Researcher: The target is the KEOPS complex Pcc1-like subunit from Pyrobaculum: MYRLIIDVGDDDLALRVFKILEREVRFPRGRLYVEGETIVAEATDASSLRSLSHTVMRTLYIVEKILEVITSNAS

The starting antibody Fv, numbered sequentially along each chain, is: VH: QVQLVQSGAEVKKPGSSVKVSCKASGYTFTKYNISWVRQAPGQGLEYLGIIYTYNGNTNYNEKFKGRVTITADKSTSTAYMELSSLRSEDTAVYYCARTGNHPYIGGANFRVWGQGTMVTVSS VL: DVVMTQSPLSLPVTLGQPASISCRSSQSVLEGDIFNELYWFQQRPGQSPRRLIYEADSRYSGVPDRFSGSGSGTDFTLKISRVEAEDVGVYYCMQAIQWPPTFGQGTKLEIK

The predicted pose of the binder on its target:
Amino acid sequence: MYRLIIDVGDDDLALRVFKILEREVRFPRGRLYVEGETIVAEATDASSLRSLSHTVMRTLYIVEKILEVITSNAS
Amino acid sequence: QVQLVQSGAEVKKPGSSVKVSCKASGYTFTKYNISWVRQAPGQGLEYLGIIYTYNGNTNYNEKFKGRVTITADKSTSTAYMELSSLRSEDTAVYYCARTGNHPYIGGANFRVWGQGTMVTVSS
Amino acid sequence: DVVMTQSPLSLPVTLGQPASISCRSSQSVLEGDIFNELYWFQQRPGQSPRRLIYEADSRYSGVPDRFSGSGSGTDFTLKISRVEAEDVGVYYCMQAIQWPPTFGQGTKLEIK
Repeated sequence: MYRLIIDVGDDDLALRVFKILEREVRFPRGRLYVEGETIVAEATDASSLRSLSHTVMRTLYIVEKILEVITSNAS
Repeated sequence: QVQLVQSGAEVKKPGSSVKVSCKASGYTFTKYNISWVRQAPGQGLEYLGIIYTYNGNTNYNEKFKGRVTITADKSTSTAYMELSSLRSEDTAVYYCARTGNHPYIGGANFRVWGQGTMVTVSS
Repeated sequence: DVVMTQSPLSLPVTLGQPASISCRSSQSVLEGDIFNELYWFQQRPGQSPRRLIYEADSRYSGVPDRFSGSGSGTDFTLKISRVEAEDVGVYYCMQAIQWPPTFGQGTKLEIK
């Protein structure tokens, strides 16, 4: 079993997005879940974990960009 | 480290106003919201309001009926809470706390609390 | 406002024994069938409150694993599996489903 653990600290938006993914998305050979303030990706082999890791990283990037848009004002 | 430092204790007469400061350090001030909570001596916690630091919008507990005003100064990374028309029942410790990074979910993640400011209202 | 009711209000516990604190809300705090907007805080004597549990059952970073939260909807529980001397203080639940956020009355945990 291979595992990636990402500590997102107090990024409330990221935690909520990953809790939705945990509920709504199915991974045949892996699992993505939230534990405390961490995102945990588990897979049965390295190739499956790499695929799951790409999902995690892209999601974090999107969350970061959405938060920037939501909190930005033209100055 | 993330830190909130509040102004010192105050003694006030009924009918006056108090303004408590809350200086933030160790993070980007406009990324996270500031909430205010009070605690009367020997009693529980009561939520006063929040400021969304990125745009200055506020939301208040209507129990205080416009007596509370929360502001922020981005240039000094400082939030302020002003309570007017003070009564003896307003005697309490007033806390600021950093809450979440989202305009709509930010009121519940109390990452760090200030040390508290005792406000005593007496004749 | 959503009323939060804790029990017991005073909880004497023998060191090393478990403790359990109940919190009940006057209406459901479950949002979107996923998020219980229910939070737990600890206030040690003479200190500011500190965060313990978010969304009913999730520990914040730095919170010992002897603390656990459970429940959904209107009934919630904070458990301490083995009480330590440093756990003395007042514990508050808070709802954030409806403005304004409201706290329970607090439960004072004491070593007997």

Modeller: All structures and outcomes here come from computed predictions of the interface, not from measurements.

Researcher: The first round makes two light-chain swaps, L:Glu31Asp in CDR-L1 and L:Trp99Phe in CDR-L3. What happens?

Modeller: L:Glu31 forms a salt bridge with target Arg16, while L:Trp99 has no lasting contact. The pair comes out ahead in the prediction and becomes the incumbent, the design we build on. The shorter aspartate only grazes Arg16, but L:Glu55 now packs against that arginine, L:Arg51 pairs with target Asp10, and heavy-chain H:His102 meets target Ile70. These indirect gains may explain the result, though neither swap can be credited alone.

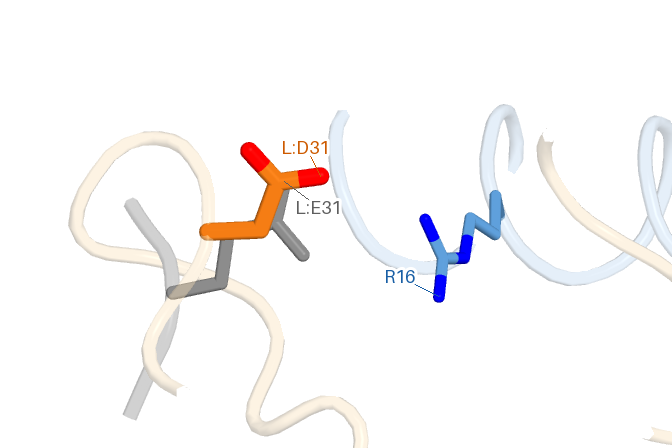
L:Glu31Asp beside target Arg16, with the old side chain gray, the new one orange and the target blue. The close-ups each come from a single predicted structure, whose polar contacts are dashed; the text counts only contacts that most of the models share.

Researcher: What about H:Tyr32Lys in CDR-H1 with H:Ile105Asn in CDR-H3?

Modeller: The tyrosine rests against target Asp10, and the isoleucine against target Asp12 and Arg16. The modelled interaction gets weaker, so the incumbent stays. The lysine adds a salt bridge to Asp10 and a hydrogen bond to its backbone, but the asparagine makes no regular contact, and the recent H:His102 and L:Arg51 gains disappear. Lost nonpolar packing may outweigh the new charge pair.

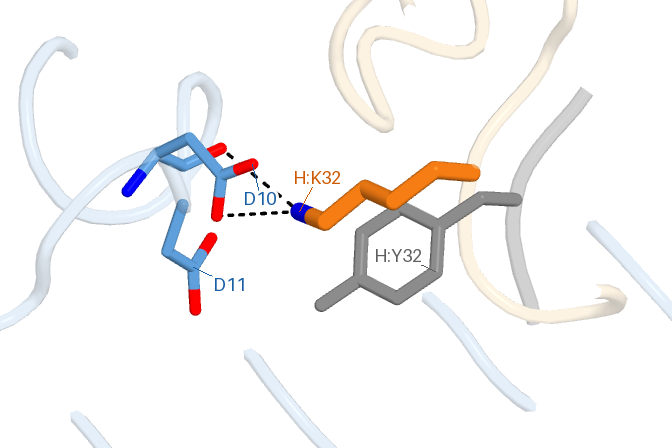
H:Tyr32Lys with target Asp10 and Asp11.

Researcher: How do L:Phe35Gly and L:Glu37Ser, both in CDR-L1, fare?

Modeller: L:Phe35 lies across Arg16, Lys19 and Ile20 on a target helix, and L:Glu37 pairs with that same arginine. This design falls behind in the prediction. Neither small replacement engages the target, the binder shifts, and packing is lost at H:His102, H:Asn109 and L:Tyr54. Removing both a broad ring and a complementary charge probably loosens the hold on this helix.

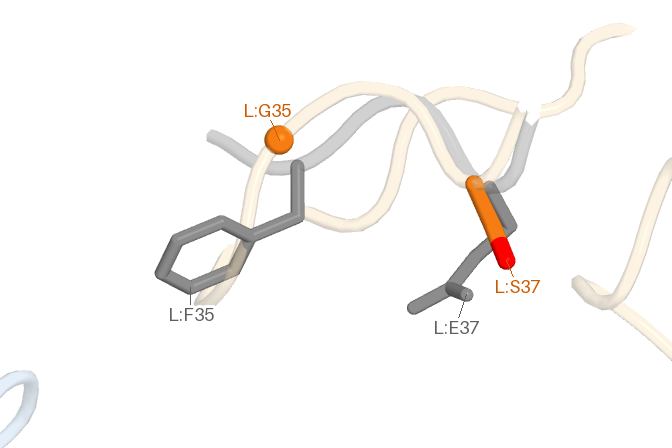
L:Phe35Gly and L:Glu37Ser, with the old binder overlaid on the new pose.

Researcher: And L:Ile34Gly alone, in the same loop?

Modeller: The isoleucine only brushes target Ile20 and Arg23. The prediction comes out about level, and the incumbent stays. Glycine remains at the edge of Arg23, which L:Phe35 now packs against. L:Asp31 and L:Asp33 gain salt bridges to target Arg16, while L:Glu55 loses its packing there and L:Arg51 its bridge to target Asp10. A more flexible loop may simply trade some contacts for others.

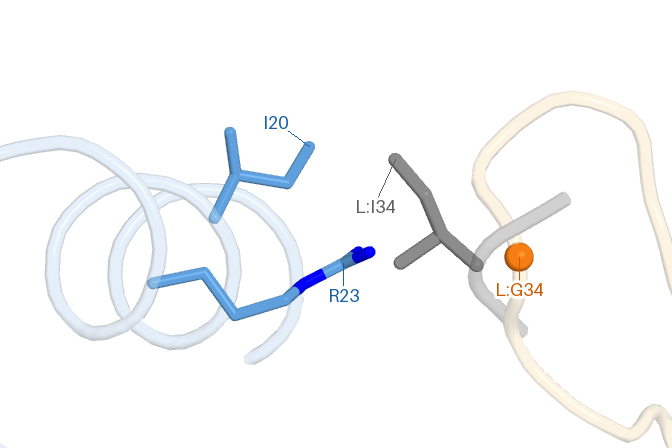
L:Ile34Gly with target Ile20 and Arg23.

Researcher: What do H:Thr99Val and H:Ile105Leu do in CDR-H3?

Modeller: The threonine has no regular target partner, and the isoleucine sits against target Asp12 and Arg16. The modelled interaction is essentially unchanged, and neither swap is kept. Valine makes no lasting contact either, leucine retains only Arg16, and L:Tyr54 loses its packing on target Lys19. Leucine's similar size and nonpolar character plausibly preserve enough of the fit.

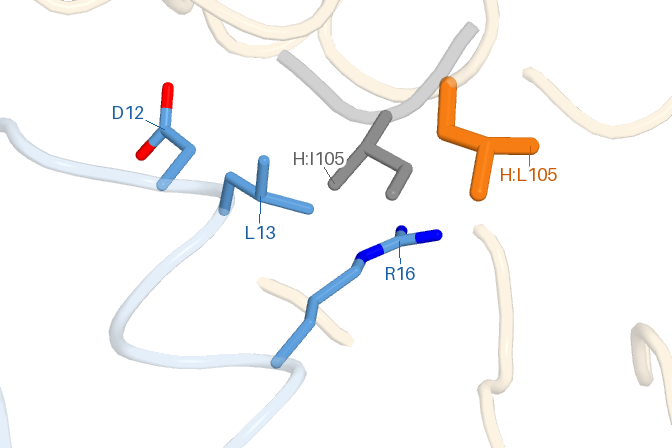
H:Ile105Leu with target Asp12, Leu13 and Arg16.

Researcher: The next round pairs H:Asn57Leu in CDR-H2 with L:Tyr60Leu in CDR-L2.

Modeller: The asparagine touches target Ser75, and the tyrosine lies against target Glu37. The pair comes out behind in the prediction. H:Leu57 leaves the target and L:Leu60 hardly reaches it. H:Arg111 gains a salt bridge to target Glu37, but H:Asn101, H:Pro103 and H:Asn109 lose packing. Leucine may be a poor match for these polar partners, although the two effects cannot be separated.

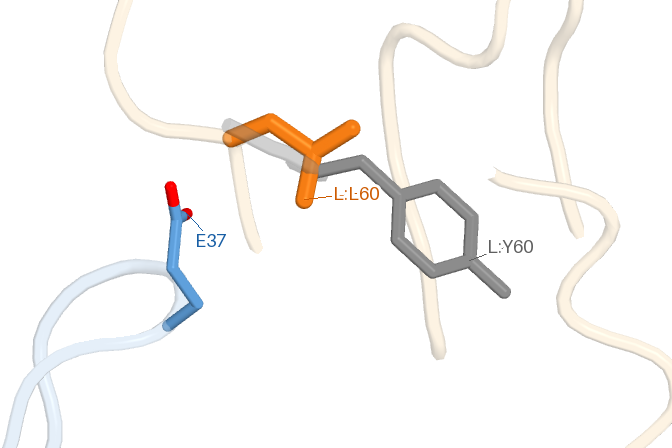
L:Tyr60Leu beside target Glu37.

Researcher: What about H:Tyr52Val in CDR-H2 with L:Phe35Glu?

Modeller: H:Tyr52 has no persistent contact at this stage, whereas L:Phe35 covers target Arg16, Lys19 and Ile20. The design lands far behind in the prediction, with no reliable placement from which to read contacts. Glutamate might seem suited to basic neighbours, but the ring probably serves to cover Ile20 and the hydrocarbon stems of Arg16 and Lys19. The heavy-chain swap could also contribute.

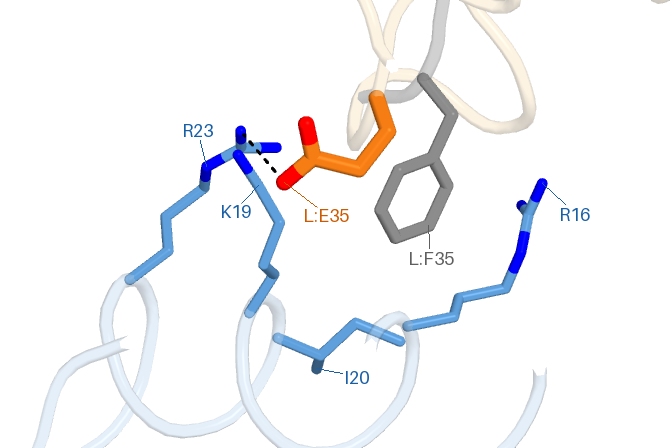
L:Phe35Glu with target Arg16, Lys19, Ile20 and Arg23.

Researcher: How does L:Ile34Val compare with the incumbent?

Modeller: The isoleucine makes only glancing contact with target Ile20 and Arg23. With valine, the modelled interaction gets weaker. Valine still skims Arg23, and the contacts do not explain the result. Simple loss of bulk cannot account for it, since glycine is tolerated here.

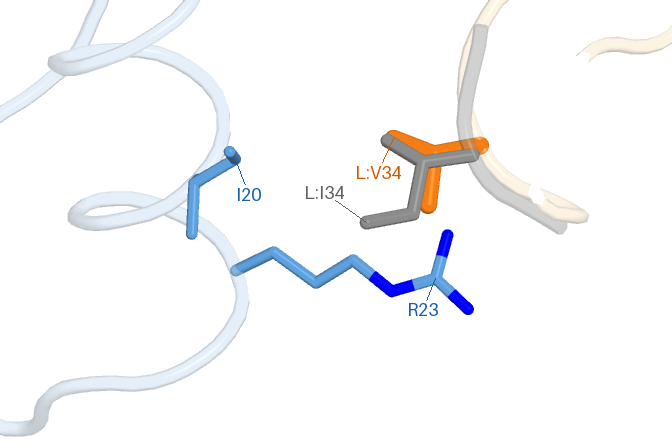
L:Ile34Val with target Ile20 and Arg23.

Researcher: And L:Glu37Tyr by itself?

Modeller: That glutamate forms a salt bridge with target Arg16. The swap comes out far behind in the prediction, and the binder's position becomes too uncertain to describe. Tyrosine removes the negative charge and adds bulk, either of which could hurt. Together with the earlier round containing serine here, this suggests that Arg16 favors an acidic partner at this position.

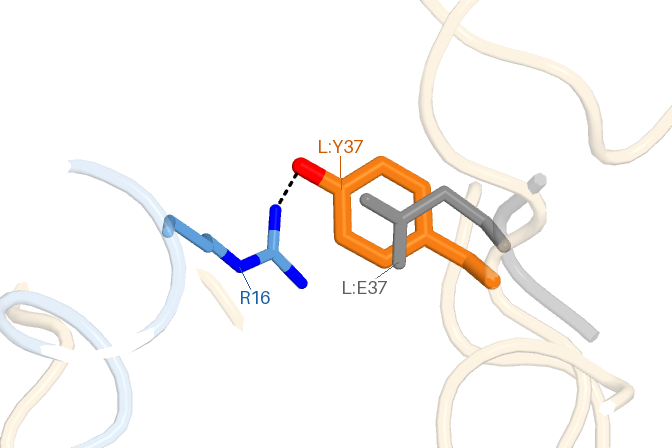
L:Glu37Tyr beside target Arg16.

Researcher: What follows from H:Arg98Asn in CDR-H3 with L:Tyr60Phe?

Modeller: The arginine pairs with target Asp10, and the tyrosine leans on target Glu37. The modelled interaction gets much weaker, and no dependable bound arrangement emerges. Short, neutral asparagine cannot replace the salt bridge, which is a plausible cause, but losing the tyrosine hydroxyl may matter too.

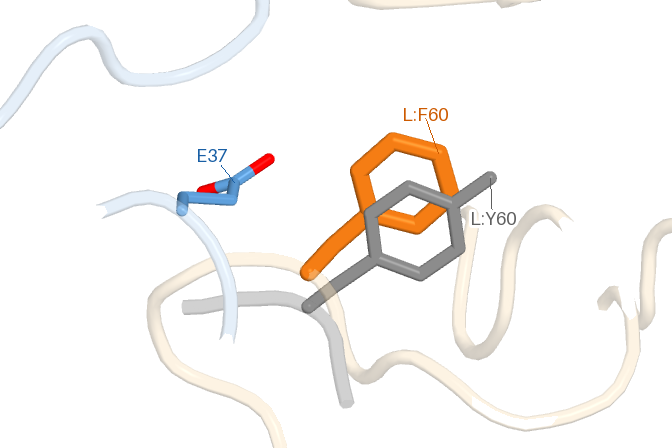
L:Tyr60Phe beside target Glu37.

Researcher: What about H:Asn101Arg, also in CDR-H3?

Modeller: In the incumbent, the asparagine rests against target Leu67. The swap comes out far ahead in the prediction and is carried forward in the new incumbent. Arginine keeps the Leu67 contact and adds a salt bridge to target Glu64. Its long stem and charged tip seem well matched to a helix presenting a nonpolar residue near an acid. Elsewhere, L:Ser61 gains a hydrogen bond to target Glu37, while L:Arg51 loses its bridge to target Asp10.

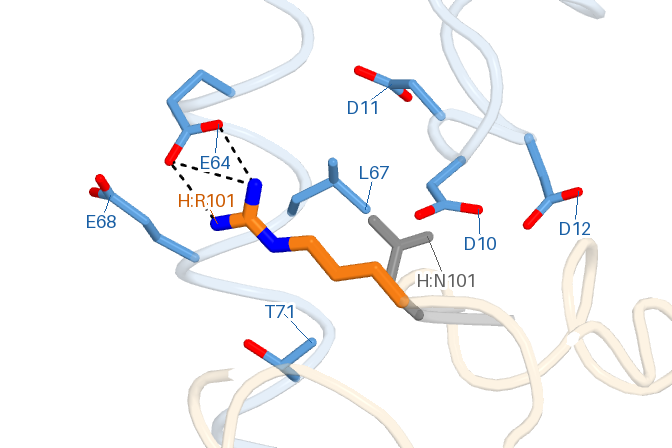
H:Asn101Arg among target residues including Asp11, Glu64, Leu67 and Glu68.

Researcher: How does L:Glu55Tyr in CDR-L2 fare on that background?

Modeller: The glutamate packs against target Arg16 and forms salt bridges with both it and target Lys19. The modelled interaction becomes much weaker. Tyrosine hydrogen-bonds to Arg16 and lies against Lys19, but offsets neither charge, which is the likely cost. H:Tyr52 also loses its packing on the target's tail, and new salt bridges from H:Arg101 and L:Asp31 do not compensate.

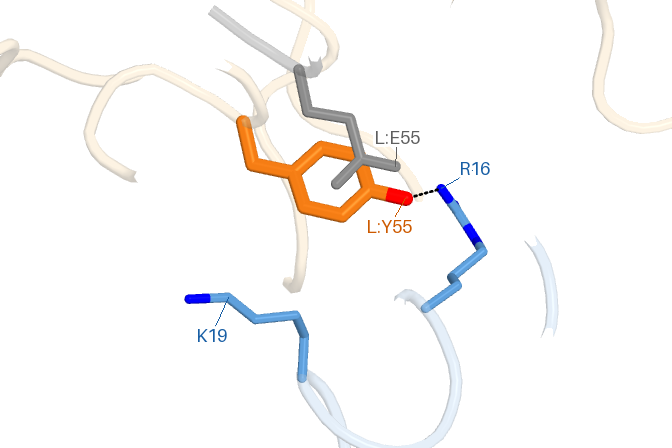
L:Glu55Tyr with target Arg16 and Lys19.

Researcher: And the neighbouring framework swap, L:Tyr54Pro?

Modeller: This tyrosine sits against target Lys19 and Gly36 and hydrogen-bonds to the Gly36 backbone. The prediction puts the swap far behind. Proline makes no sustained contact, and H:Tyr52 and H:Tyr104 lose contacts with the target's tail. The missing ring and hydroxyl probably matter, and proline may also distort the backbone leading into CDR-L2.

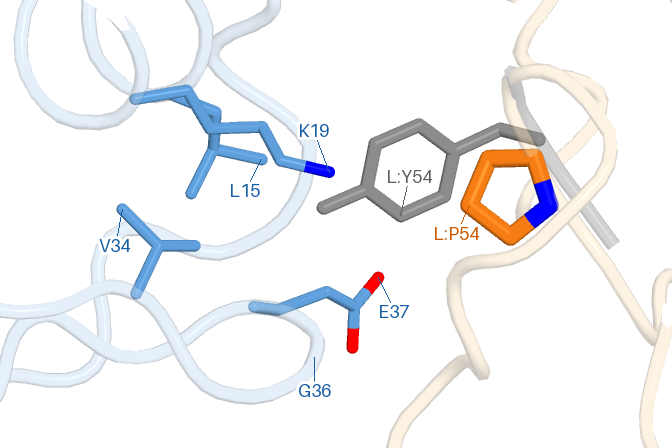
L:Tyr54Pro with target Leu15, Lys19, Val34, Gly36 and Glu37.

Researcher: What does L:Ser61Asn do in CDR-L2?

Modeller: The serine hydrogen-bonds to target Glu37 through both backbone and side chain. The two designs are roughly tied in the prediction, so serine stays. Asparagine preserves those bonds, packs against that glutamate and adds a hydrogen bond to target Asp7. The extra polar contact may only repay the cost of displacing water.

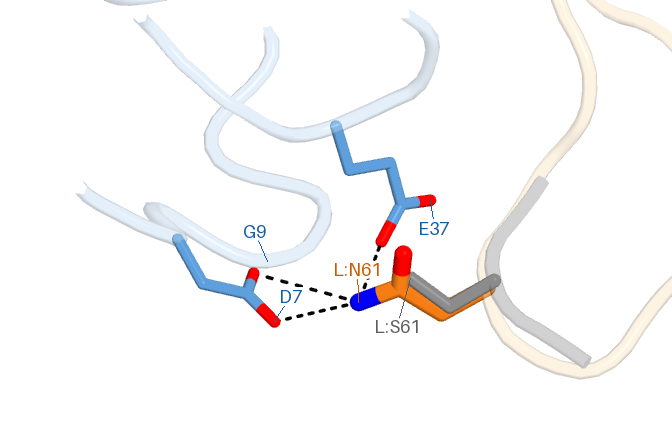
L:Ser61Asn with target Asp7, Gly9 and Glu37.

Researcher: What about H:Tyr52Gln alone?

Modeller: In the current incumbent, this ring lies against Ala74 and Ser75 in the target's tail. The modelled interaction gets far weaker. Glutamine does not stay in contact, H:Asn55 and H:Asn57 lose hydrogen bonds to the Ala74 backbone, and H:His102 comes off target Leu67. The ring may hold the tail where the neighbouring asparagines can reach it.

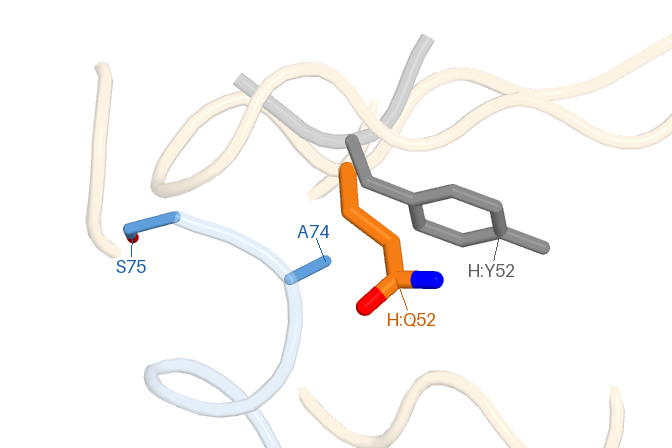
H:Tyr52Gln with target Ala74 and Ser75.

Researcher: And H:Ile105Phe together with L:Tyr60Phe?

Modeller: The isoleucine contacts target Asp12 and Arg16, and the tyrosine contacts target Glu37. The pair comes out far behind in the prediction. H:Phe105 keeps Arg16 but trades Asp12 for target Leu13, L:Phe60 retains its packing, and H:Tyr104 loses its hydrogen bond to the target Ser75 backbone. The larger residue may displace CDR-H3. However, both rounds containing L:Tyr60Phe fall far behind, so the missing hydroxyl remains a suspect.

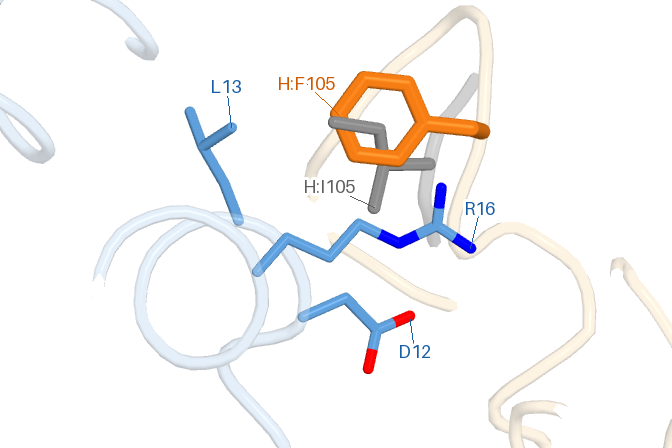
H:Ile105Phe with target Asp12, Leu13 and Arg16.

Researcher: Which design is best overall?

Modeller: The incumbent carrying L:Glu31Asp, L:Trp99Phe and H:Asn101Arg comes out far ahead of the start, with a confidently predicted interface: VH: QVQLVQSGAEVKKPGSSVKVSCKASGYTFTKYNISWVRQAPGQGLEYLGIIYTYNGNTNYNEKFKGRVTITADKSTSTAYMELSSLRSEDTAVYYCARTGRHPYIGGANFRVWGQGTMVTVSS VL: DVVMTQSPLSLPVTLGQPASISCRSSQSVLDGDIFNELYWFQQRPGQSPRRLIYEADSRYSGVPDRFSGSGSGTDFTLKISRVEAEDVGVYYCMQAIQFPPTFGQGTKLEIK

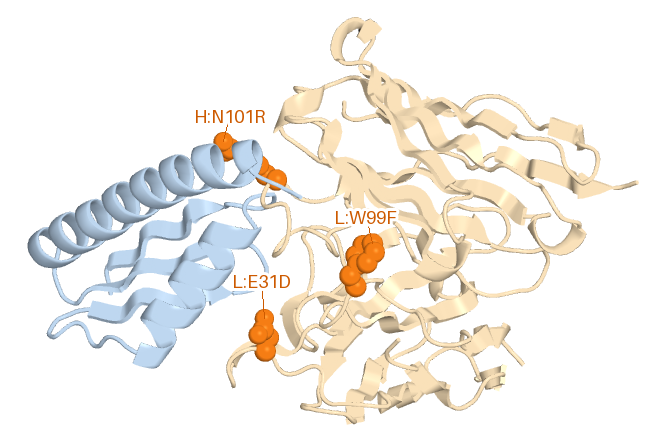
The final complex, with the target pale blue, the binder pale orange and side chains that differ from the start as orange spheres.

Researcher: So what does this target want from a binder?

Modeller: The predictions favor matching charges patch by patch. Target Arg16 and Lys19 suit the acids L:Glu37 and L:Glu55, while target Asp10 pairs with H:Arg98 and H:Arg111, and target Glu37 with L:Arg51. The clearest single gain is H:Arg101, long enough to lie along target Leu67 and reach Glu64.

They also favor aromatic rings: L:Phe35 over the basic helix, L:Tyr54 against target Lys19 and Gly36, and H:Tyr52 against the tail. Paired swaps suggest, less firmly, keeping a medium aliphatic side chain like H:Ile105 and retaining L:Tyr60. They argue against neutralizing the central salt bridges or replacing those rings with small or polar residues, and extra contacts at the rim do not by themselves make the modelled interaction stronger.